Client: What surface of the target does this binder cover?

Consultant: A mostly helical patch, with adjoining loops, on an orphan protein from Shewanella. Every structure and outcome we discuss is a computational prediction, and none comes from an assay.

Client: Here is the target: MIGTQQASTCFYLPTPPELTEKWSHLDVDATQALIELNGNHWRKVLTIMAKIVVKEQDWRQYRDRHLLKQGESIAIGANNLCREAQLHIICGKKSADDLNLDSAEFVPLDMQGTSLLKHPNKDIYLCPYLDYRQFPNIQINLLRQALGLAPLN

And here is the starting minibinder, 66 residues long: SREERIARERRDAVESGKEMYAALKAKADAGEITRAELEAQLRSLLSDFPPPGEEWFREWMRRYGQ

Backbone model:
């Protein structure tokens, strides 16, 4: 678990980043340090996370200053949903498989064909892995709309 | 330093843009999207990296968009 167990939003990813033993999600430069150690892959992951949840337009400020400090957590290879979270964002097929979630039980966010699915009764979303090729800005804005957020420009 | 950070972000932009361009070009060649839609999506991605702007996008396309 990266971030706080008390976070209302949990992202479910298949593999962890590299972290030093002294790294903390509460460090002032936590996300910058994580990006420095892991490179572009994790820059993209954290950027897409910030774009999904930010309530304003400035996703870069949110990623650099607020992400993972209070509102969001990351569960790696989890087999169960985090009970403290109210919103669950399942990233990639492996994460959904690890949770034993069947996409057939989920409903597409856009009936014209999308990789974004929502559980009919709960705030559980099946999403692509957090990569621009699989999760471009147009799909991020579709998810934001489902979450009640304005699109990012 | 700030300049070292910017240089890394530019390298990340090149890498990310190449991956995205390859996927979008395949769709454009298949007629699923237009060239204008390809450029709009790639421009949106590249604007995530400093310095954003049309000159940067056109230079990127000249060097890597073939």
């Amino acid at each position: 678990m990266i971030g706080t167990q008390q976070a209302s939003t949990c992202f479910y990813l298949p593999t962890p980043p590299e972290l030093t033993e002294k790294w903390s999600h509460l460090d002032v430069d936590a996300t910058q340090a994580l990006i420095e150690l892991n490179g572009n892959h994790w820059r993209k992951v954290l950027t897409i996370m910030a774009k999904i949840v930010v309530k304003e337009q400035d996703w870069r400020q949110y990623r650099d200053r607020h992400l993972l400090k209070q509102g969001e957590s990351i569960a790696i290879g989890a087999n169960n949903l985090c009970r403290e979270a109210q919103l669950h964002i399942i990233c990639g097929k492996k994460s959904a498989d690890d949770l034993n979630l069947d996409s057939a039980e989920f409903v597409p966010l856009d009936m014209q064909g999308t990789s974004l699915l929502k559980h009919p009764n709960k705030d559980i979303y099946l999403c692509p892995y957090l990569d621009y090729r699989q999760f471009p800005n147009i799909q991020i804005n579709l998810l934001r709309q489902a979450l009640g957020l304005a699109p990012l420009n | 330093s700030r300049e070292e950070r910017i240089a890394r972000e530019r390298r990340d932009a090149v890498e990310s843009g190449k991956e995205m361009y390859a996927a979008l070009k395949a769709k454009a060649d298949a007629g699923e999207i237009t060239r204008a839609e390809l450029e709009a999506q790639l421009r949106s991605l590249l604007s995530d990296f400093p310095p954003p702007g049309e000159e940067w996008f056109r230079e990127w396309m000249r060097r890597y968009g073939q």

All mutations are in the binder, and each mutant faces the incumbent, the best design so far. What does p.Asp12Thr do in helix 1?

Consultant: It is predicted to be strongly deleterious. Binder Asp12 rests against target Asn40 and forms a salt bridge with target Arg43. The mutant, with its short, branched, neutral threonine, cannot be placed reliably.

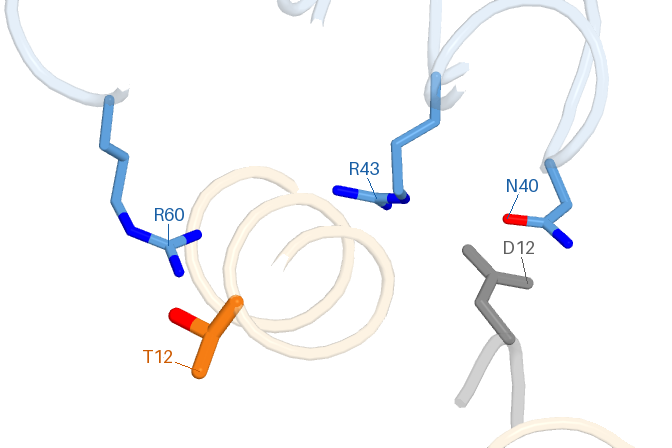
Mutation p.Asp12Thr overlaid on the earlier pose, with the old side chain gray, the new one orange, and target Asn40, Arg43 and Arg60 blue. Throughout, dashed lines are the polar contacts of just the one model drawn; the description keeps to bonds found in a majority of the models.

Client: And p.Glu19Asp, further along that helix?

Consultant: Predicted binding is weaker. The glutamate pairs with target Lys44, despite lying near the target's like-charged Asp131. Aspartate only grazes target Arg133, so it probably lacks the reach for that bridge.

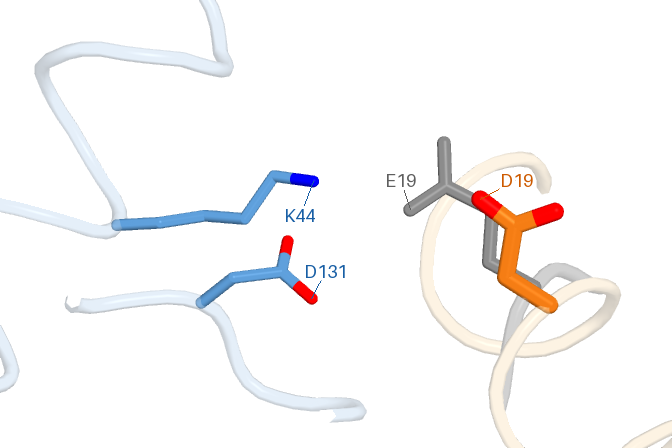
Mutation p.Glu19Asp beside target Lys44 and Asp131.

Client: What about p.Glu15Thr, also in helix 1?

Consultant: The modelled interface deteriorates sharply. Binder Glu15 hydrogen-bonds to target Asn40, whereas the mutant has no dependable pose. Threonine may be too short to make that bond.

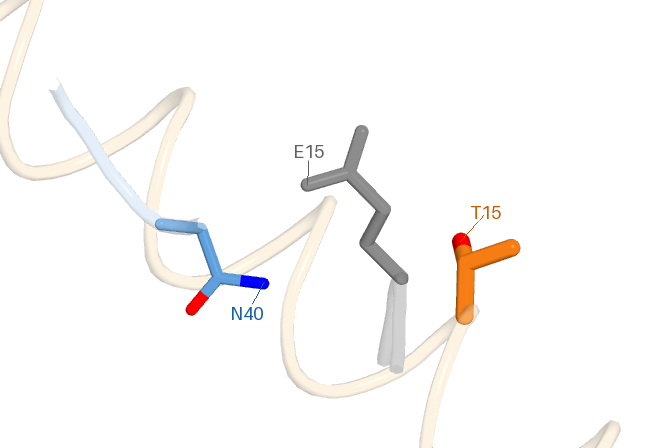
Mutation p.Glu15Thr beside target Asn40.

Client: How does p.Ser44Tyr fare in helix 2?

Consultant: It is inferior by the score. The serine hydrogen-bonds to target Asn137, and with tyrosine the binder's placement is uncertain. A bulky ring may not fit this small polar contact.

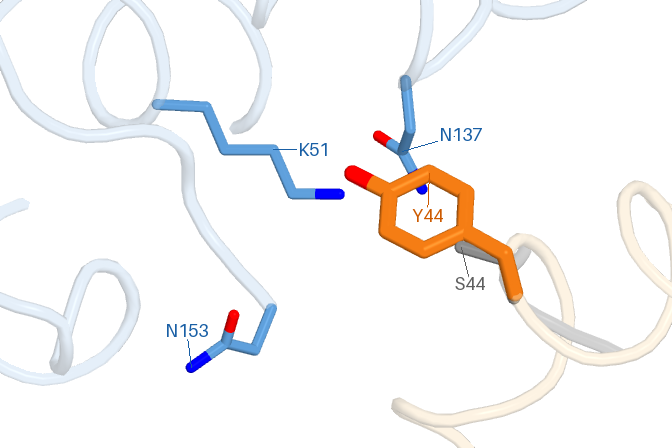
Mutation p.Ser44Tyr on the earlier pose, with target Lys51, Asn137 and Asn153.

Client: Suppose helix 1 takes both p.Arg8Gln and p.Glu15Leu.

Consultant: Predicted binding is much weaker. Glutamine lacks the charge for binder Arg8's salt bridge to target Glu36, and leucine's side chain cannot hydrogen-bond to target Asn40. No convincing arrangement emerges, and the two effects cannot be separated.

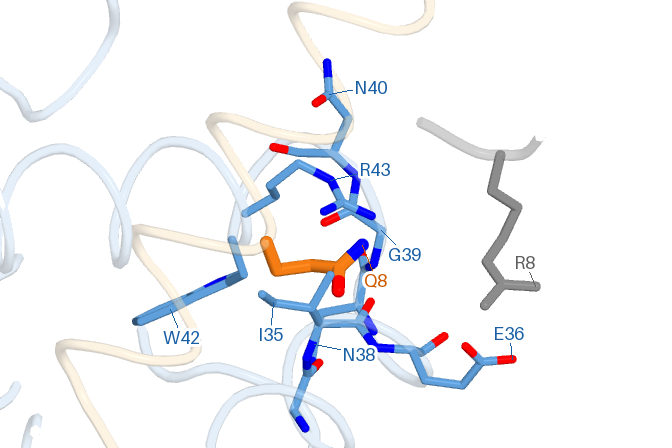
Mutation p.Arg8Gln on the earlier pose, with target residues including Glu36, Asn40 and Arg43.

Client: And p.Glu19Pro with p.Phe49His, in the loop after helix 2?

Consultant: The pair is far inferior by the score, and its docking is unresolved. Proline cannot bridge to target Lys44 and may distort helix 1. Binder Phe49 only brushes target Arg43 and Arg60, but its replacement could contribute too.

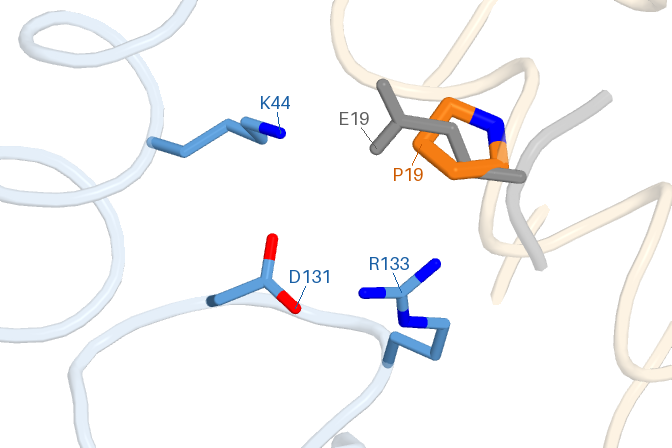
Mutation p.Glu19Pro on the earlier pose, with target Lys44, Asp131 and Arg133.

Client: What does p.Glu19Trp do alone?

Consultant: It is predicted to be highly deleterious. A large neutral ring replaces the partner of target Lys44, leaving no trustworthy pose. Together with the aspartate result, this suggests that both charge and length matter.

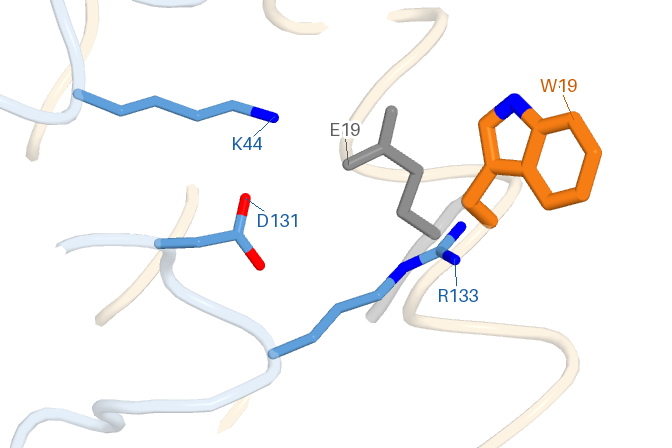
Mutation p.Glu19Trp near target Lys44, Asp131 and Arg133.

Client: How about p.Asp12Glu?

Consultant: The modelled interface deteriorates. Glutamate retains the charge that pairs with target Arg43, yet the binder's position becomes unclear. Negative charge alone appears insufficient here.

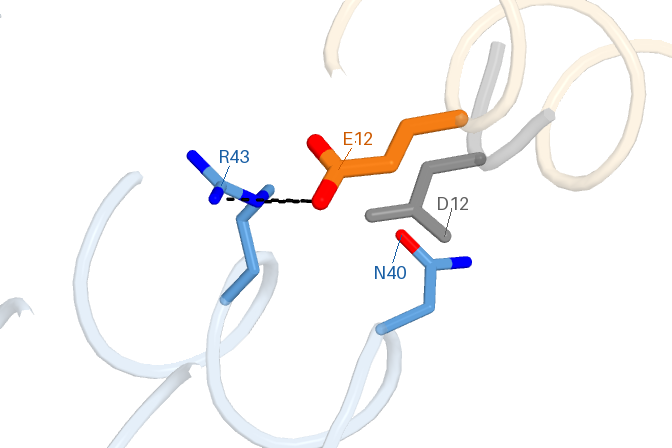
Mutation p.Asp12Glu beside target Asn40 and Arg43.

Client: And p.Glu9Trp, a helical turn earlier?

Consultant: Predicted binding is far weaker. The glutamate lies against target Arg43 and forms a salt bridge with it. The mutant finds no reliable placement, perhaps through lost charge, added bulk or both.

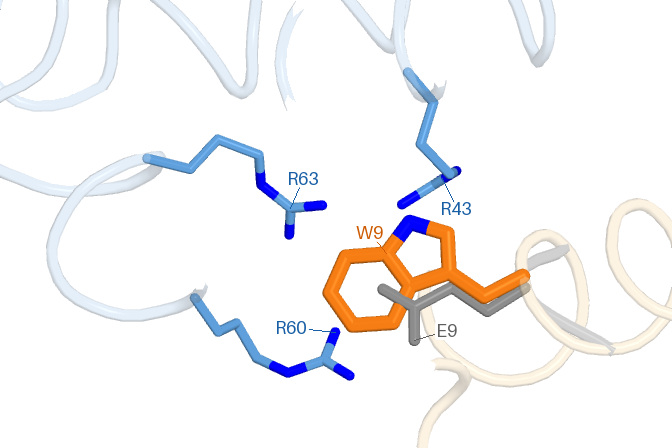
Mutation p.Glu9Trp on the earlier pose, with target Arg43, Arg60 and Arg63.

Client: What happens with p.Asp12Tyr?

Consultant: The modelled interface improves, and this mutant becomes the incumbent. Tyrosine gives up the salt bridge but lies across target Gly39, Asn40 and Arg43. Glycine leaves an open surface that a ring plausibly covers better than threonine or either acid. Binder Glu15 also settles against target Asn40, and binder Phe49 against target Arg43, while binder Glu9 loses its packing there.

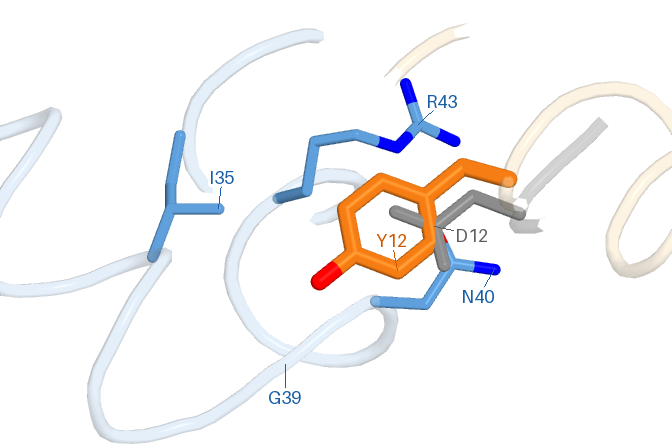
Mutation p.Asp12Tyr with target Ile35, Gly39, Asn40 and Arg43.

Client: On that background, what does p.Glu9Val do?

Consultant: It is far inferior by the score, with no credible pose. Binder Glu9 now only skims target Arg43 and Arg63, so direct contacts do not explain the drop. Longer-range attraction to those arginines might.

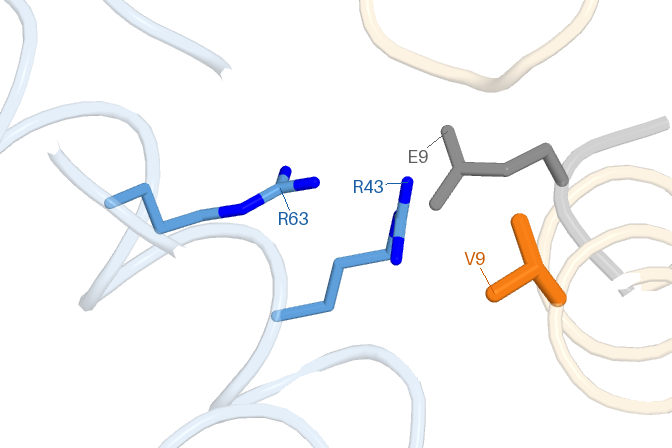
Mutation p.Glu9Val near target Arg43 and Arg63.

Client: And p.Ser16Asp with p.Ala23Tyr, both in helix 1?

Consultant: The pair is predicted to be beneficial, and both join the incumbent. Binder Ser16 hydrogen-bonds to target Asn40 and Arg43. Aspartate keeps the first bond, makes a salt bridge with the arginine and packs against target Lys44, which seems to suit this basic patch. Binder Tyr23 contacts target Arg133, as alanine does, while binder Tyr12 slips off target Gly39. Neither mutation can take sole credit.

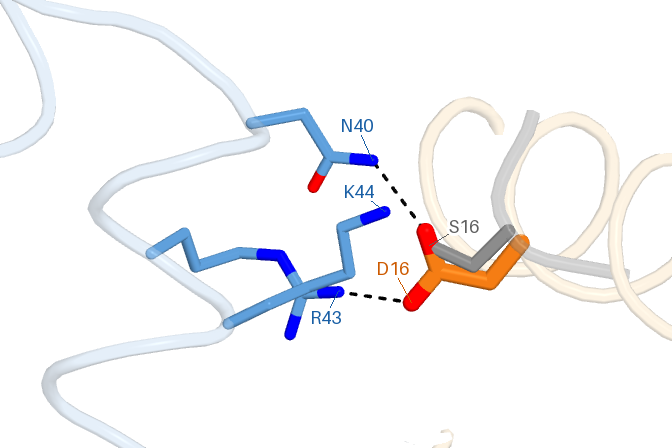
Mutation p.Ser16Asp with target Asn40, Arg43 and Lys44.

Client: What about p.Leu45Pro in helix 2?

Consultant: Predicted binding is weaker. Both residues lean on target Tyr132, but the hydrogen bonds from binder Glu15 to target Asn40 and binder Ser44 to target Asn137 disappear. Proline may disturb the helix, outweighing new salt bridges to target Glu36 and Lys44 and restored contact with target Gly39.

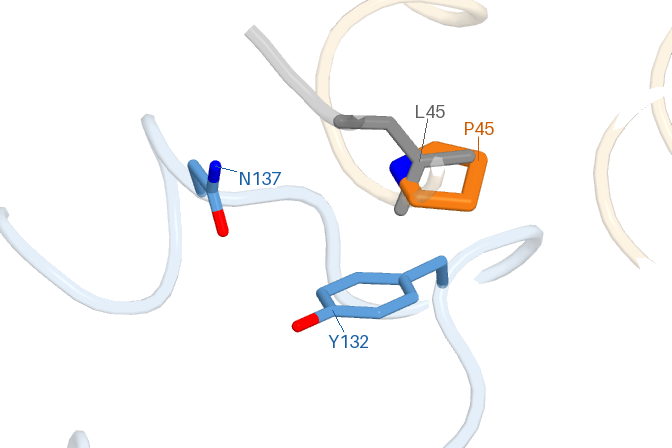
Mutation p.Leu45Pro beside target Tyr132 and Asn137.

Client: How does p.Tyr23Ser compare?

Consultant: It is inferior by the score. Serine still touches target Arg133, though a ring probably covers more of it. This supports tyrosine here, without showing how much it adds over the original alanine.

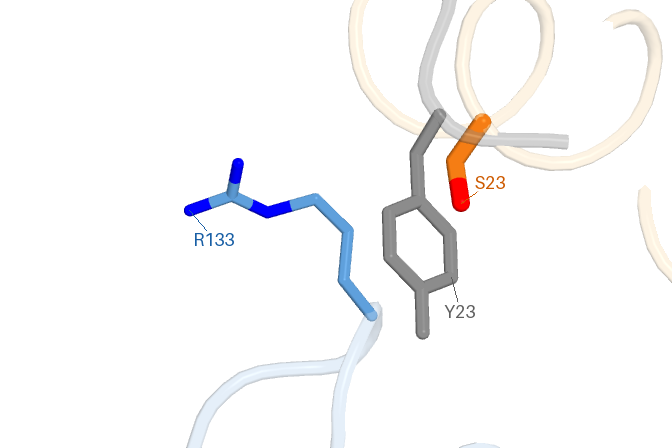
Mutation p.Tyr23Ser beside target Arg133.

Client: And p.Asp48Tyr in helix 2?

Consultant: The modelled interface deteriorates greatly. Tyrosine preserves packing with target Trp59 and a backbone hydrogen bond to target Arg60, but loses the salt bridge to target Lys51 and the hydrogen bond to target Tyr132. Binder Glu9 also loses its bridge to target Arg60, and binder Met20 its contact with target Tyr132. Gains at target Gln32 and Glu36 do not compensate, suggesting that the compact acid anchors this region.

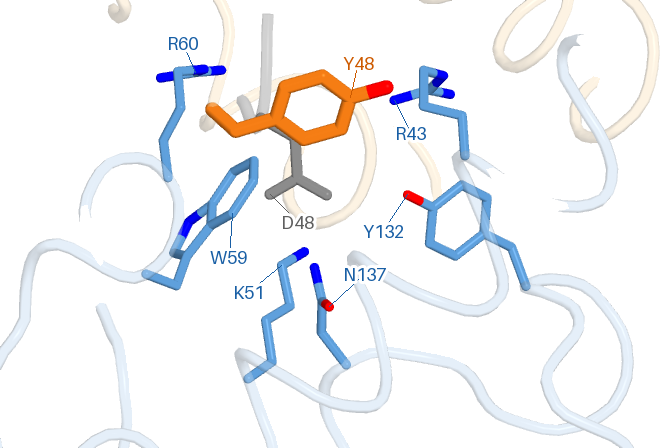
Mutation p.Asp48Tyr among target residues including Lys51, Trp59, Arg60 and Tyr132.

Client: What does p.Glu19Asp do in the present incumbent?

Consultant: It is again predicted to be deleterious. The salt bridge switches from target Lys44 to target Arg133, and binder Asp16 stops packing against that lysine. Contacts with target Gln32 and Gly39 appear, but reaching the lysine seems more valuable.

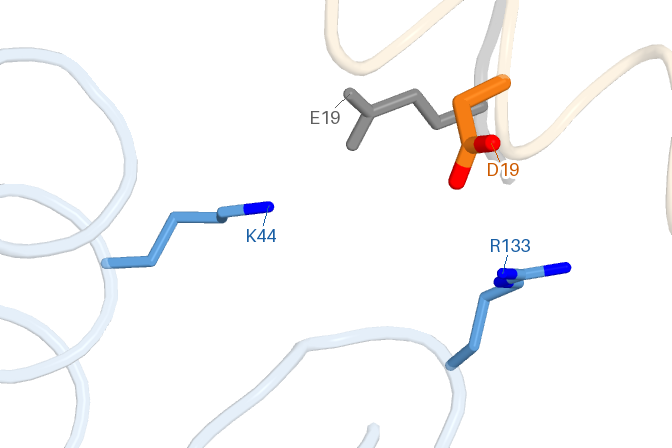
Mutation p.Glu19Asp with target Lys44 and Arg133.

Client: And p.Glu9Gly together with p.Asp16Ile?

Consultant: Predicted binding is much weaker. The acids that pair with target Arg60 and Arg43, respectively, are both gone, and the complex is poorly defined. Glycine may also loosen the helix, but neither mutation can be singled out.

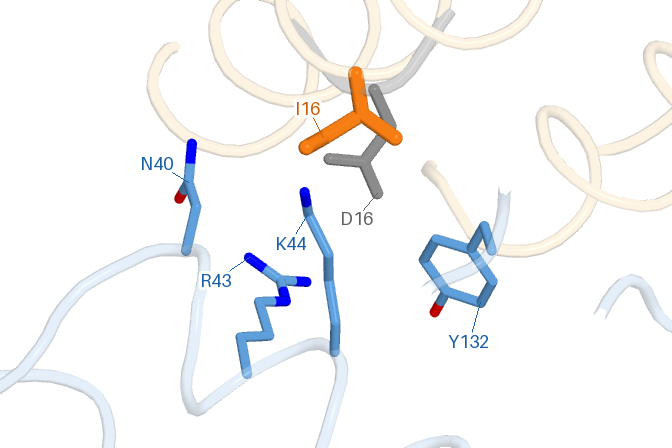
Mutation p.Asp16Ile with target Asn40, Arg43, Lys44 and Tyr132.

Client: What follows from p.Tyr12Ala?

Consultant: The mutant is inferior by the score. Alanine keeps contact with target Arg43 but not target Asn40, which also loses its hydrogen bond to binder Glu15. The ring's breadth probably helps seat this stretch of helix.

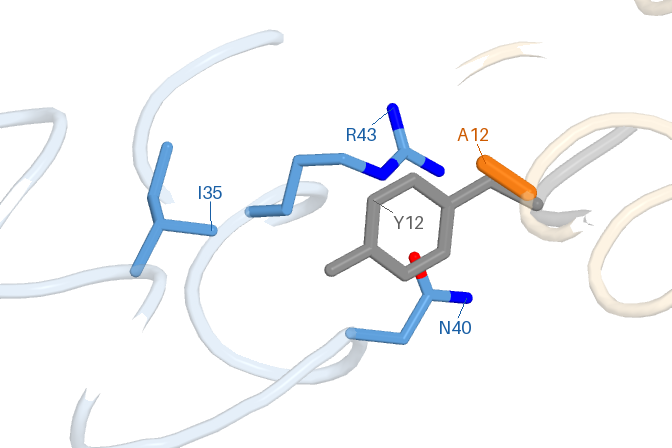
Mutation p.Tyr12Ala near target Ile35, Asn40 and Arg43.

Client: And p.Phe49Asn in the loop?

Consultant: Predicted binding is stronger, making this the new incumbent. Phenylalanine's packing against target Arg43 gives way to a hydrogen bond with target Arg60. Binder Glu9 gains a salt bridge to target Arg43, while binder Arg5 and Arg8 engage target Gln32. A smaller polar residue may suit these charged surroundings better.

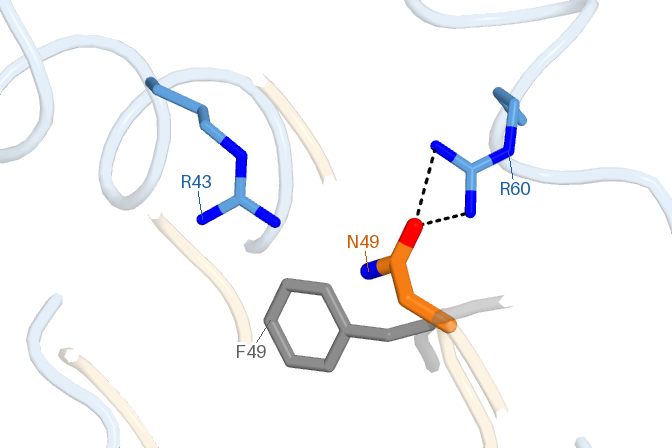
Mutation p.Phe49Asn beside target Arg43 and Arg60.

Client: Which design is best overall?

Consultant: The one carrying p.Asp12Tyr, p.Ser16Asp, p.Ala23Tyr and p.Phe49Asn. It is far superior to the start by the score, and its interface is predicted with confidence.

Its sequence is: SREERIARERRYAVEDGKEMYAYLKAKADAGEITRAELEAQLRSLLSDNPPPGEEWFREWMRRYGQ

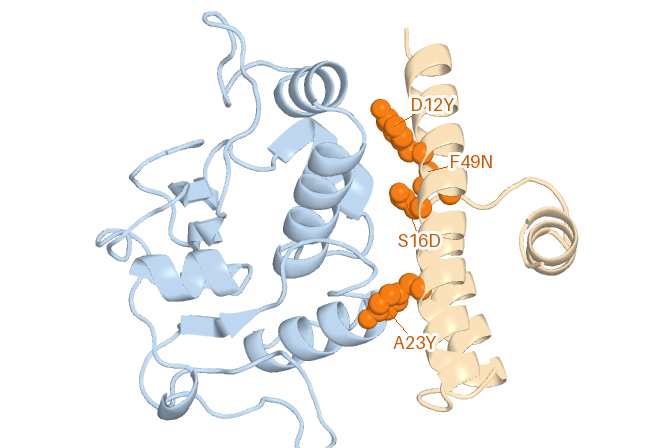
The final complex, with the target pale blue, the binder pale orange and side chains that differ from the start as orange spheres.

Client: So what does this target want from a binder?

Consultant: The predictions favor well-placed acids facing its basic surface. On binder helix 1, Glu9 meets the target's Arg43, Arg60 and Arg63, Asp16 pairs with target Arg43, and the longer Glu19 reaches target Lys44. Binder Glu15 hydrogen-bonds to target Asn40, while binder Arg5 and Arg8 complement target Asp29 and Glu36. Aromatic rings are favored at binder position 12, over target Gly39, Asn40 and Arg43, and at position 23, against target Arg133.

On binder helix 2, they favor a small polar Ser44 for target Asn137 and a compact acidic Asp48 for target Lys51. The binder's hydrophobic Leu45 and Met20 cover target Tyr132, and its polar Asn49 reaches target Arg60 from the loop. The predictions argue against removing these acids, shortening the one at binder position 19, putting proline in either contacting helix, or placing bulky rings at binder positions 44 and 48.